The binder covered a long, helical surface of the flagellar protein FliJ, from Verrucomicrobiota, where exposed aromatic and aliphatic side chains lay among many charged ones. The binder itself was a minibinder of 72 residues in three helices.

Target sequence: MQSILRLREAAQEKALEQYGLSVRQRKAAEEHLRLKEAKIVEIEGAIRDTRSFLFDPQTQMAYSYGLIGAQADSDLAQAQVLQAKQEEQKAFNAFLEKKKEVDVFEKLRKRQVAEHFQESIKSEQKEAEDTFNARRK

Starting binder sequence: MKASLKLLIELAENAREQYLETGDEKYRENLAEFVEEVIELAAEVRNSDNPEEKELYKKALEVIKAAEKVLN

Co-folded model of the target and the binder:
Amino acid sequence: MQSILRLREAAQEKALEQYGLSVRQRKAAEEHLRLKEAKIVEIEGAIRDTRSFLFDPQTQMAYSYGLIGAQADSDLAQAQVLQAKQEEQKAFNAFLEKKKEVDVFEKLRKRQVAEHFQESIKSEQKEAEDTFNARRK
Amino acid sequence: MKASLKLLIELAENAREQYLETGDEKYRENLAEFVEEVIELAAEVRNSDNPEEKELYKKALEVIKAAEKVLN
Repeated sequence: MQSILRLREAAQEKALEQYGLSVRQRKAAEEHLRLKEAKIVEIEGAIRDTRSFLFDPQTQMAYSYGLIGAQADSDLAQAQVLQAKQEEQKAFNAFLEKKKEVDVFEKLRKRQVAEHFQESIKSEQKEAEDTFNARRK
Repeated sequence: MKASLKLLIELAENAREQYLETGDEKYRENLAEFVEEVIELAAEVRNSDNPEEKELYKKALEVIKAAEKVLN
């Protein structure tokens, strides 16, 4: 029983680490998308500024090709974000499955530890408040 | 144990951020699950003399307090 529990706890820890990696990968994909979206805004601004000042067909055509490329990059980045979100959800579900296997025997103890910790923190905060108020008086 | 607490703090913060951004109840449920684990691990390092573990303990308390405002 205890050796089986230790194996399941190790699997849970590994699944938690894999989930953490997937969160970081999703955030990295979201930042990559923001950079691609910023490039679109930059090019649109350049197009607007050039039209407002002087017309130059070759410059406008170059910006138009650049905008098409930037939009394609943004579309790919959006797809990468969606894929990373799906992988994040899969990794979280895998973690929850391993956690359920551990929690069968640990849930009451974990709840009791959490309740005692919260009570201890509450008492420390109250003592600090009482000490502070006494000093003000 | 220290690495696991740091990771769980990060994941609780992520769940809270996602809940506040989306209103999706699955992130509130995720937050509750990760805070439960943060509490357990924070209790283990509460009296540590290690400066890194002291800093993690402080961060854990901040995360727990922020989560209580969302969960309660």

Binder helix 1 lay along the target from L16 to K27. Helix 2 ran from target Q89, past F92, F95 and K99, to F117 and E124, and helix 3 met target F117, Q118 and I121. All structures and changes in binding described here were predicted by computation, and none was measured. Each mutant was made from the best design so far and compared with it.

L7F, in binder helix 1, was predicted to destabilize the complex. The leucine had rested against target L16 and E17. No reliable pose emerged with phenylalanine, so a poor fit of the larger, stiffer ring was only a possible explanation.

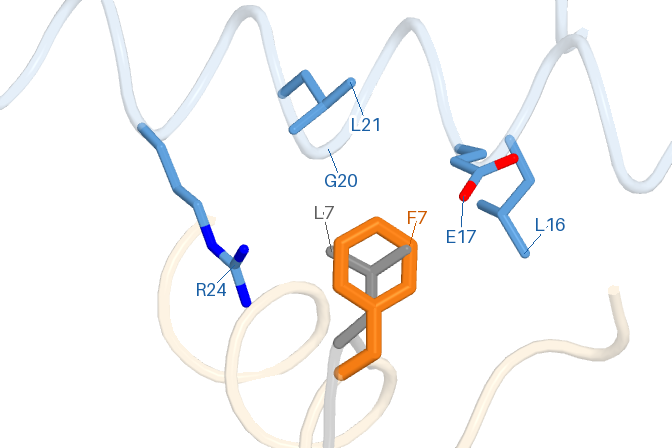
L7F near target L16, E17, G20, L21 and R24, with the old side chain in gray, the new one in orange and target residues in blue. These views use one predicted model apiece and draw its polar contacts as dashes; the text goes by what most predictions agree on, which may be fewer bonds.

In helix 3, E68Y was also predicted to destabilize the complex. The glutamate had formed a hydrogen bond with target Q118, whereas tyrosine only leaned against that residue. Ring contact with a polar amide was probably a poor exchange for the bond.

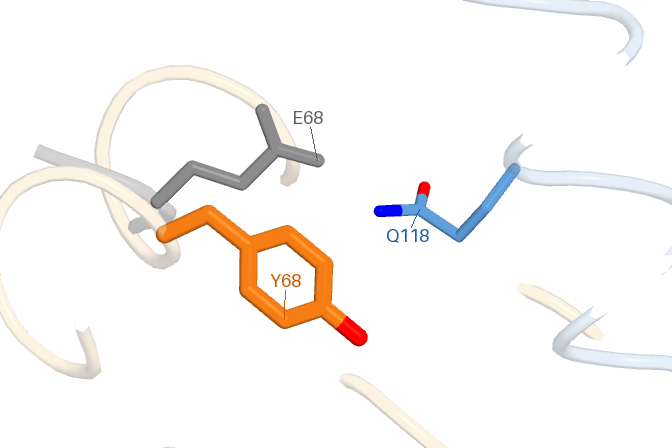
E68Y beside target Q118.

The helix 2 mutation E40L was predicted to stabilize the complex. The glutamate had made a salt bridge with target R109 and lain against K110. Leucine gave up the bridge, kept K110 and added V113, suggesting that valine and the hydrocarbon stem of lysine offered a useful nonpolar patch. The gain came despite the loss of hydrogen bonds from binder N14 and E68, and this mutant became the best design so far.

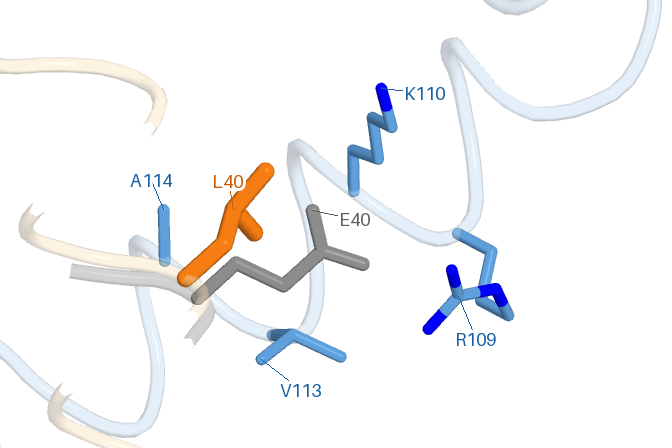
E40L with target R109, K110, V113 and A114.

E29K, in helix 2, left the predicted stability about the same and was not kept. Neither glutamate nor lysine made a lasting contact with the target, which probably explained why reversing the charge mattered so little.

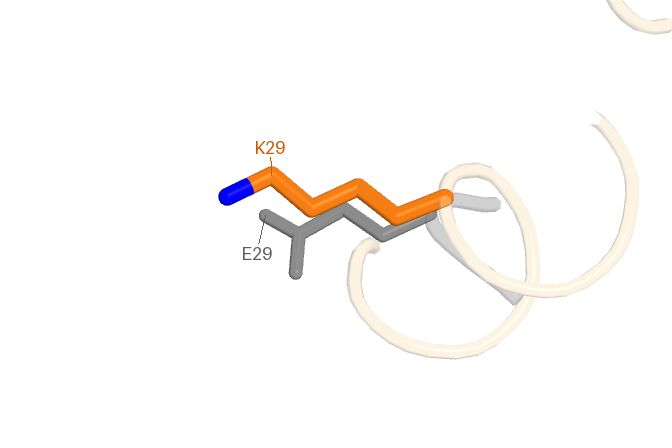
E29K, with no target residue near enough to be drawn.

Together, R46Y in helix 2 and I64N in helix 3 were predicted to destabilize the complex greatly. Binder R46 had lain against target F117, hydrogen-bonded to S120 and formed a salt bridge with E124; tyrosine retained only the F117 contact. Binder I64 had grazed target F117 and Q118, while asparagine made no steady contact, and binder L61 lost F117 too. Either the missing polar bonds or looser nonpolar packing could have been responsible, since neither mutation was tested alone.

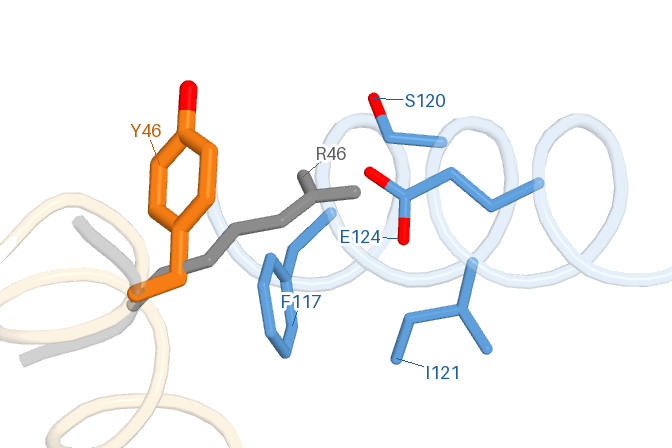
R46Y with target F117, S120, I121 and E124.

A mutant combining L11F in helix 1 with A43R in helix 2 was predicted to destabilize the complex. Phenylalanine kept the leucine's contacts with target L16 and Y19 but touched G20 instead of V23. Arginine kept the alanine's contact with target F117 and added V113. Elsewhere, binder L7 lost target L16, and binder E10 lost its salt bridge to target R24. The added bulk may have disturbed the seating of helix 1, though the cost could not be assigned to either mutation.

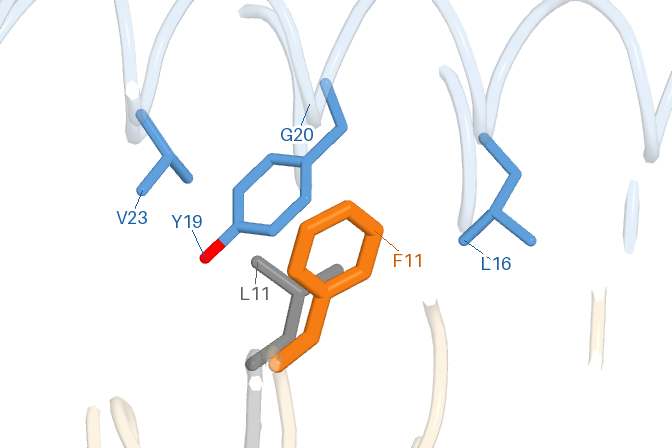
L11F with target L16, Y19, G20 and V23.

Predicted stability hardly changed with F34H and E37R, both in helix 2, and the pair was not kept. Binder F34 had touched target Y19, F92 and F95, of which the more polar histidine retained only F95. Binder E37 had formed salt bridges with target K99 and K110 while sitting near the like-charged D103; arginine paired with target E13 instead. Binder L7 and L8 lost target L16, while binder N14 gained hydrogen bonds to target Y19 and R26. Gains and losses may have cancelled in this rearranged interface.

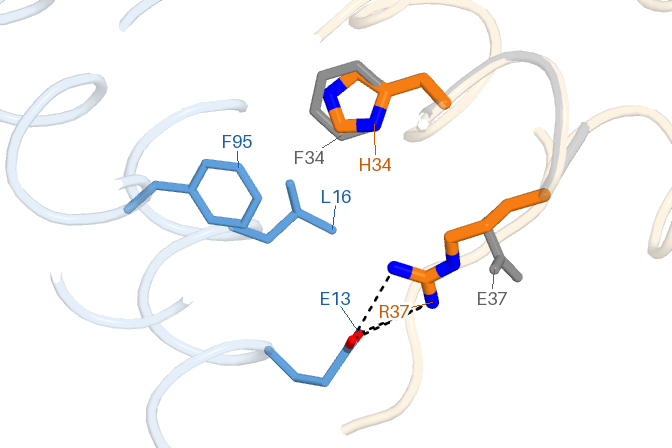
E37R and F34H with target E13, L16 and F95, the old binder laid onto the new pose.

Y57F, in helix 3, was predicted neither to stabilize nor to destabilize the complex appreciably, and tyrosine stayed. Both rings rested against target F117, so the hydroxyl appeared to contribute little.

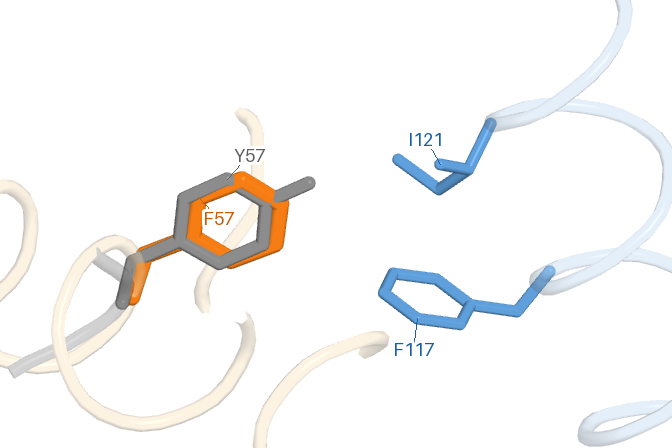
Y57F with target F117 and I121.

Further along helix 3, L61W was predicted to destabilize the complex. Leucine had touched both target F117 and I121, but tryptophan reached only I121. The broad indole probably could not settle between them as the smaller, branched side chain had.

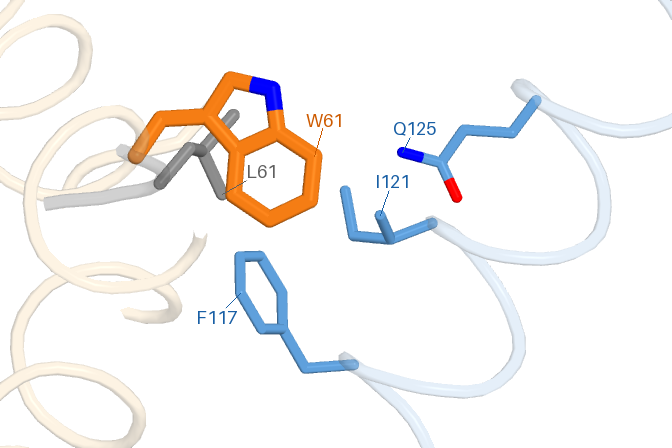
L61W with target F117, I121 and Q125.

When L61W was paired with I64W, the prediction was again a destabilized complex. Binder W61 still missed target F117. Binder W64 lay against target Q118 and I121, where isoleucine had only brushed F117 and Q118. This added contact was not enough to rescue the mutant, consistent with the fit against F117 mattering more than bulk.

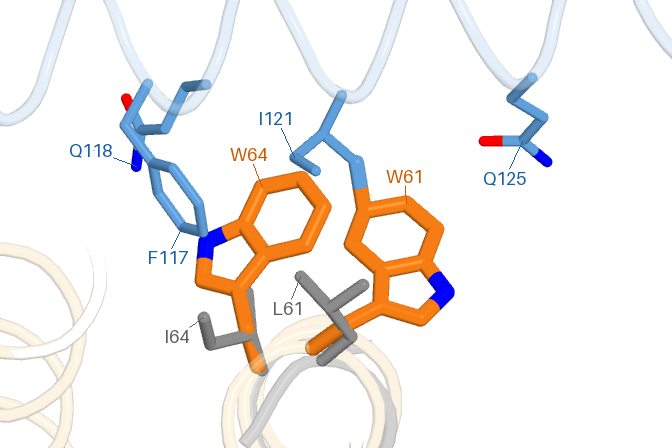
L61W and I64W with target F117, Q118, I121 and Q125.

N30L, in helix 2, made little difference to predicted stability and was set aside. Asparagine had touched target F92, and leucine extended this to F95 and K99, as might be expected of a nonpolar side chain beside aromatic rings. However, binder L8 lost target L16, binder E33 lost target L96, and binder S4 lost a hydrogen bond to target E13. These losses may have offset both the local gain and new contacts from binder N14 and E17.

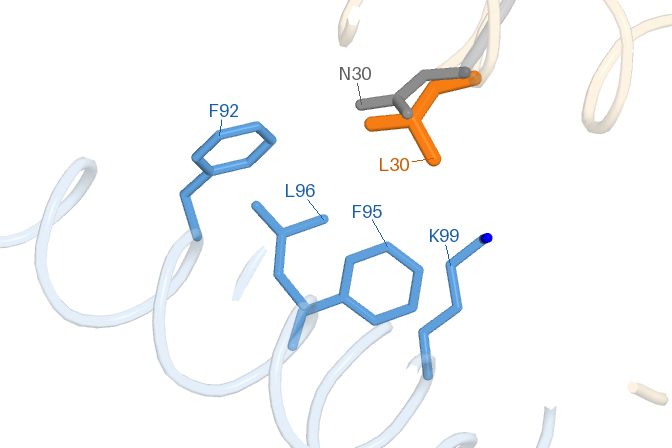
N30L with target F92, F95, L96 and K99, the old binder laid onto the new pose.

The helix 3 mutation Y57R was predicted to destabilize the complex. Unlike tyrosine, arginine held no steady contact with target F117, and binder R46 lost its salt bridge to target E124. Since phenylalanine had been tolerated here, the ring seemed to be the useful feature. A new positive charge may also have unsettled binder R46.

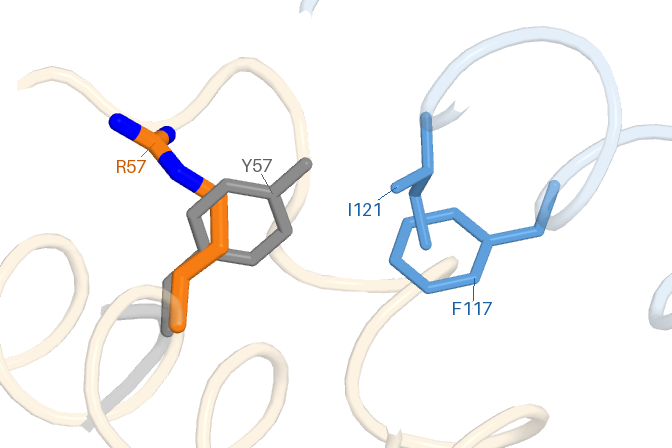
Y57R with target F117 and I121.

With L40F, in helix 2, the complex was predicted to be about as stable as before, so leucine remained. Phenylalanine preserved the contacts with target K110 and V113 and added R109. The patch apparently accepted either nonpolar side chain without rewarding the larger one.

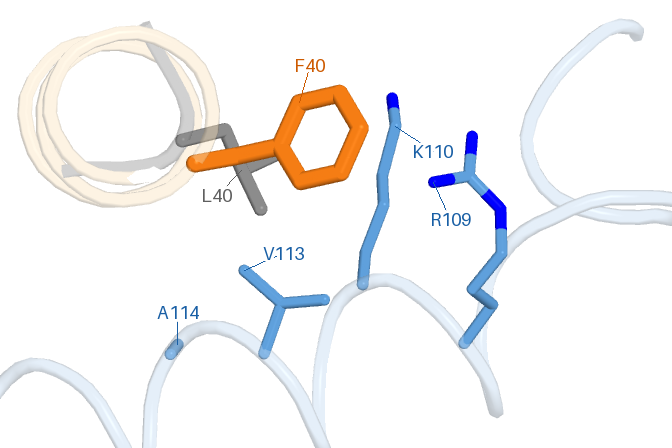
L40F with target R109, K110, V113 and A114.

K26Q and E29K, made together in helix 2, were predicted to stabilize the complex. Binder K26 had only skimmed target Q89, whereas glutamine settled against it. Binder K29 lightly touched target L96, where glutamate had made no steady contact. Binder Y27 also gained a hydrogen bond to target E88, binder E33 reached target F92, and binder F34 reached target L16. E29K alone had been neutral, so the gain seemed to need K26Q, either by itself or in concert with E29K; the uncharged amide may have let the helix sit closer. Both mutations were carried forward in the new best design so far.

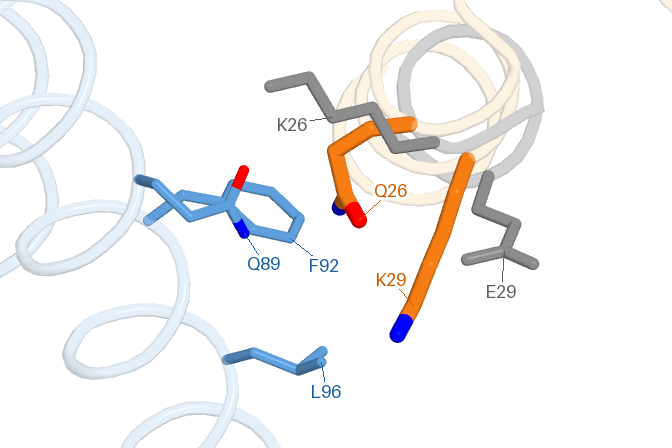
K26Q and E29K with target Q89, F92 and L96.

L40E, which restored the starting residue, was predicted to destabilize the complex strongly. The leucine's contacts with target K110 and V113 disappeared, and glutamate found no steady partner, not even its former one, R109. Binder F34 also lost target L16. Taken with the leucine and phenylalanine results, this suggested that position 40 needed nonpolar contact more than a charge complementary to the nearby basic residues.

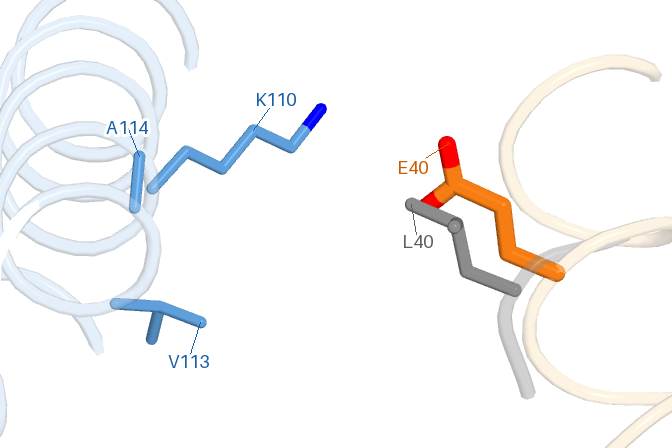
L40E with target K110, V113 and A114.

For E36F, in helix 2, the prediction was a large destabilization. Glutamate had formed a salt bridge with target K99, although it lay near the like-charged D103. Phenylalanine instead lay against target K110, R111 and A114. Binder Q26 and Y27 lost their contacts with target Q89 and E88, and binder L11 lost target G20. The salt bridge may have held the helix in register, a job the new ring contacts could not do.

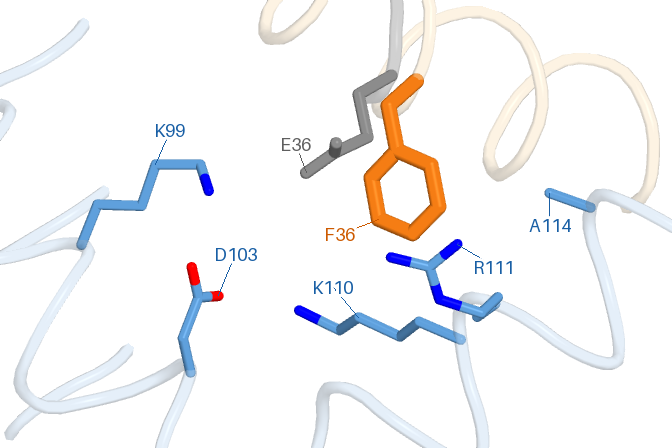
E36F with target K99, D103, K110, R111 and A114.

Q18E, in helix 1, was predicted to stabilize the complex. Glutamine had simply rested against target R26, and the similarly sized glutamate turned that contact into a salt bridge. The attraction apparently outweighed the proximity of negatively charged target E30. Binder E37 also no longer sat close to target D103. This mutant became the best design so far.

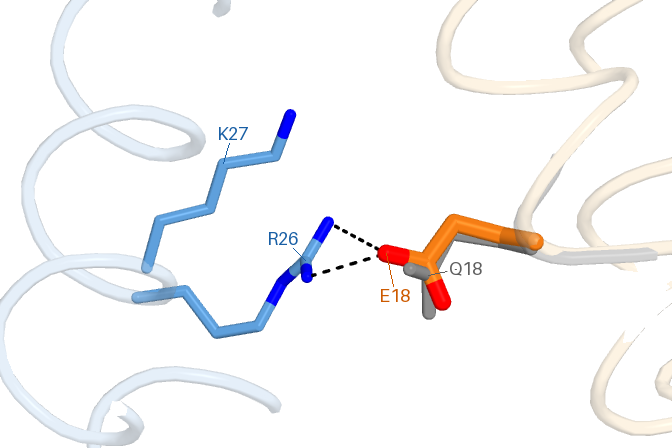
Q18E with target R26 and K27.

The charge reversal E33R, in helix 2, was predicted to destabilize the complex severely. Glutamate had touched target F92 and L96 and held K99 through both a salt bridge and a backbone hydrogen bond. Arginine kept only L96, probably because its positive charge could not pair with the lysine. As with E36F, binder L11, Q26 and Y27 lost contacts, suggesting that the acidic residues around target K99 helped position much of the interface.

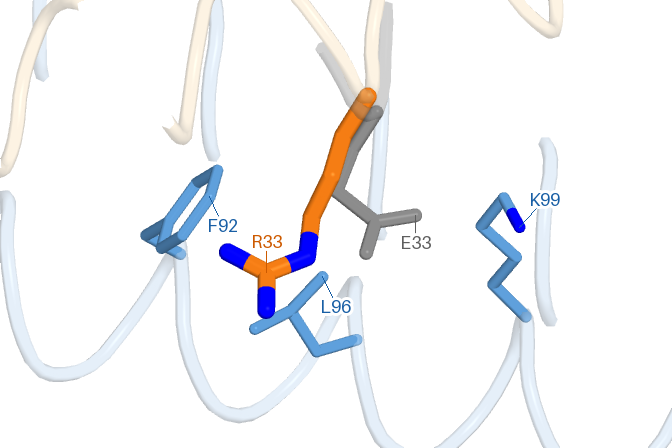
E33R with target F92, L96 and K99.

The best design overall carried Q18E, K26Q, E29K and E40L. Together they were predicted to stabilize the complex greatly relative to the starting design, and the interface was modelled with confidence.

Final binder sequence: MKASLKLLIELAENAREEYLETGDEQYRKNLAEFVEEVILLAAEVRNSDNPEEKELYKKALEVIKAAEKVLN

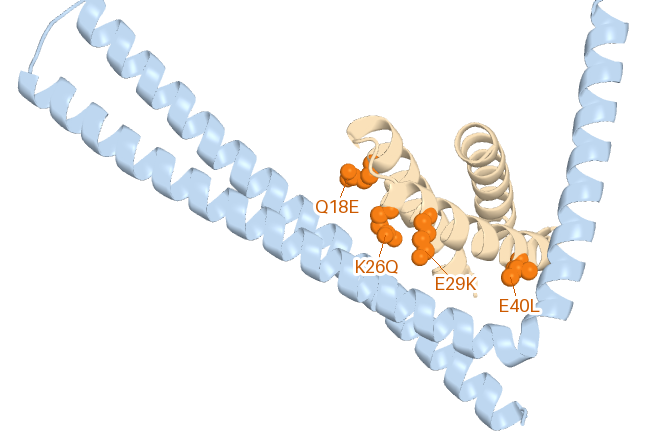
The whole final complex, with the target in pale blue, the binder in pale orange and the side chains that differ from the start as orange spheres.

For this target, the predictions favored acidic residues at binder positions 33 and 36, facing target K99, and at 18, facing target R26. Position 40 did best with a nonpolar side chain against target K110 and V113, where leucine sufficed. Around target F117, they favored an aromatic ring at binder position 57 and leucine at 61. Glutamine at binder position 26, beside target Q89, was favored in combination with lysine at 29.

Other contacts had less direct support. Binder R46 linked target F117, S120 and E124, and binder L11 lay against target L16 and Y19, but each was changed only within a double mutant. Binder F34 contacted the target's aromatic patch of Y19, F92 and F95, although replacing it along with E37 was tolerated.

The predictions argued against glutamate at binder position 40, arginine at 33 or 57, and large rings at 36, 61, 68 and, less certainly, 7. Extra contact alone, as with N30L and L40F, brought no predicted benefit. The favored designs matched each side chain to the chemistry opposite it while preserving the salt bridges to target K99 and the packing around target F117.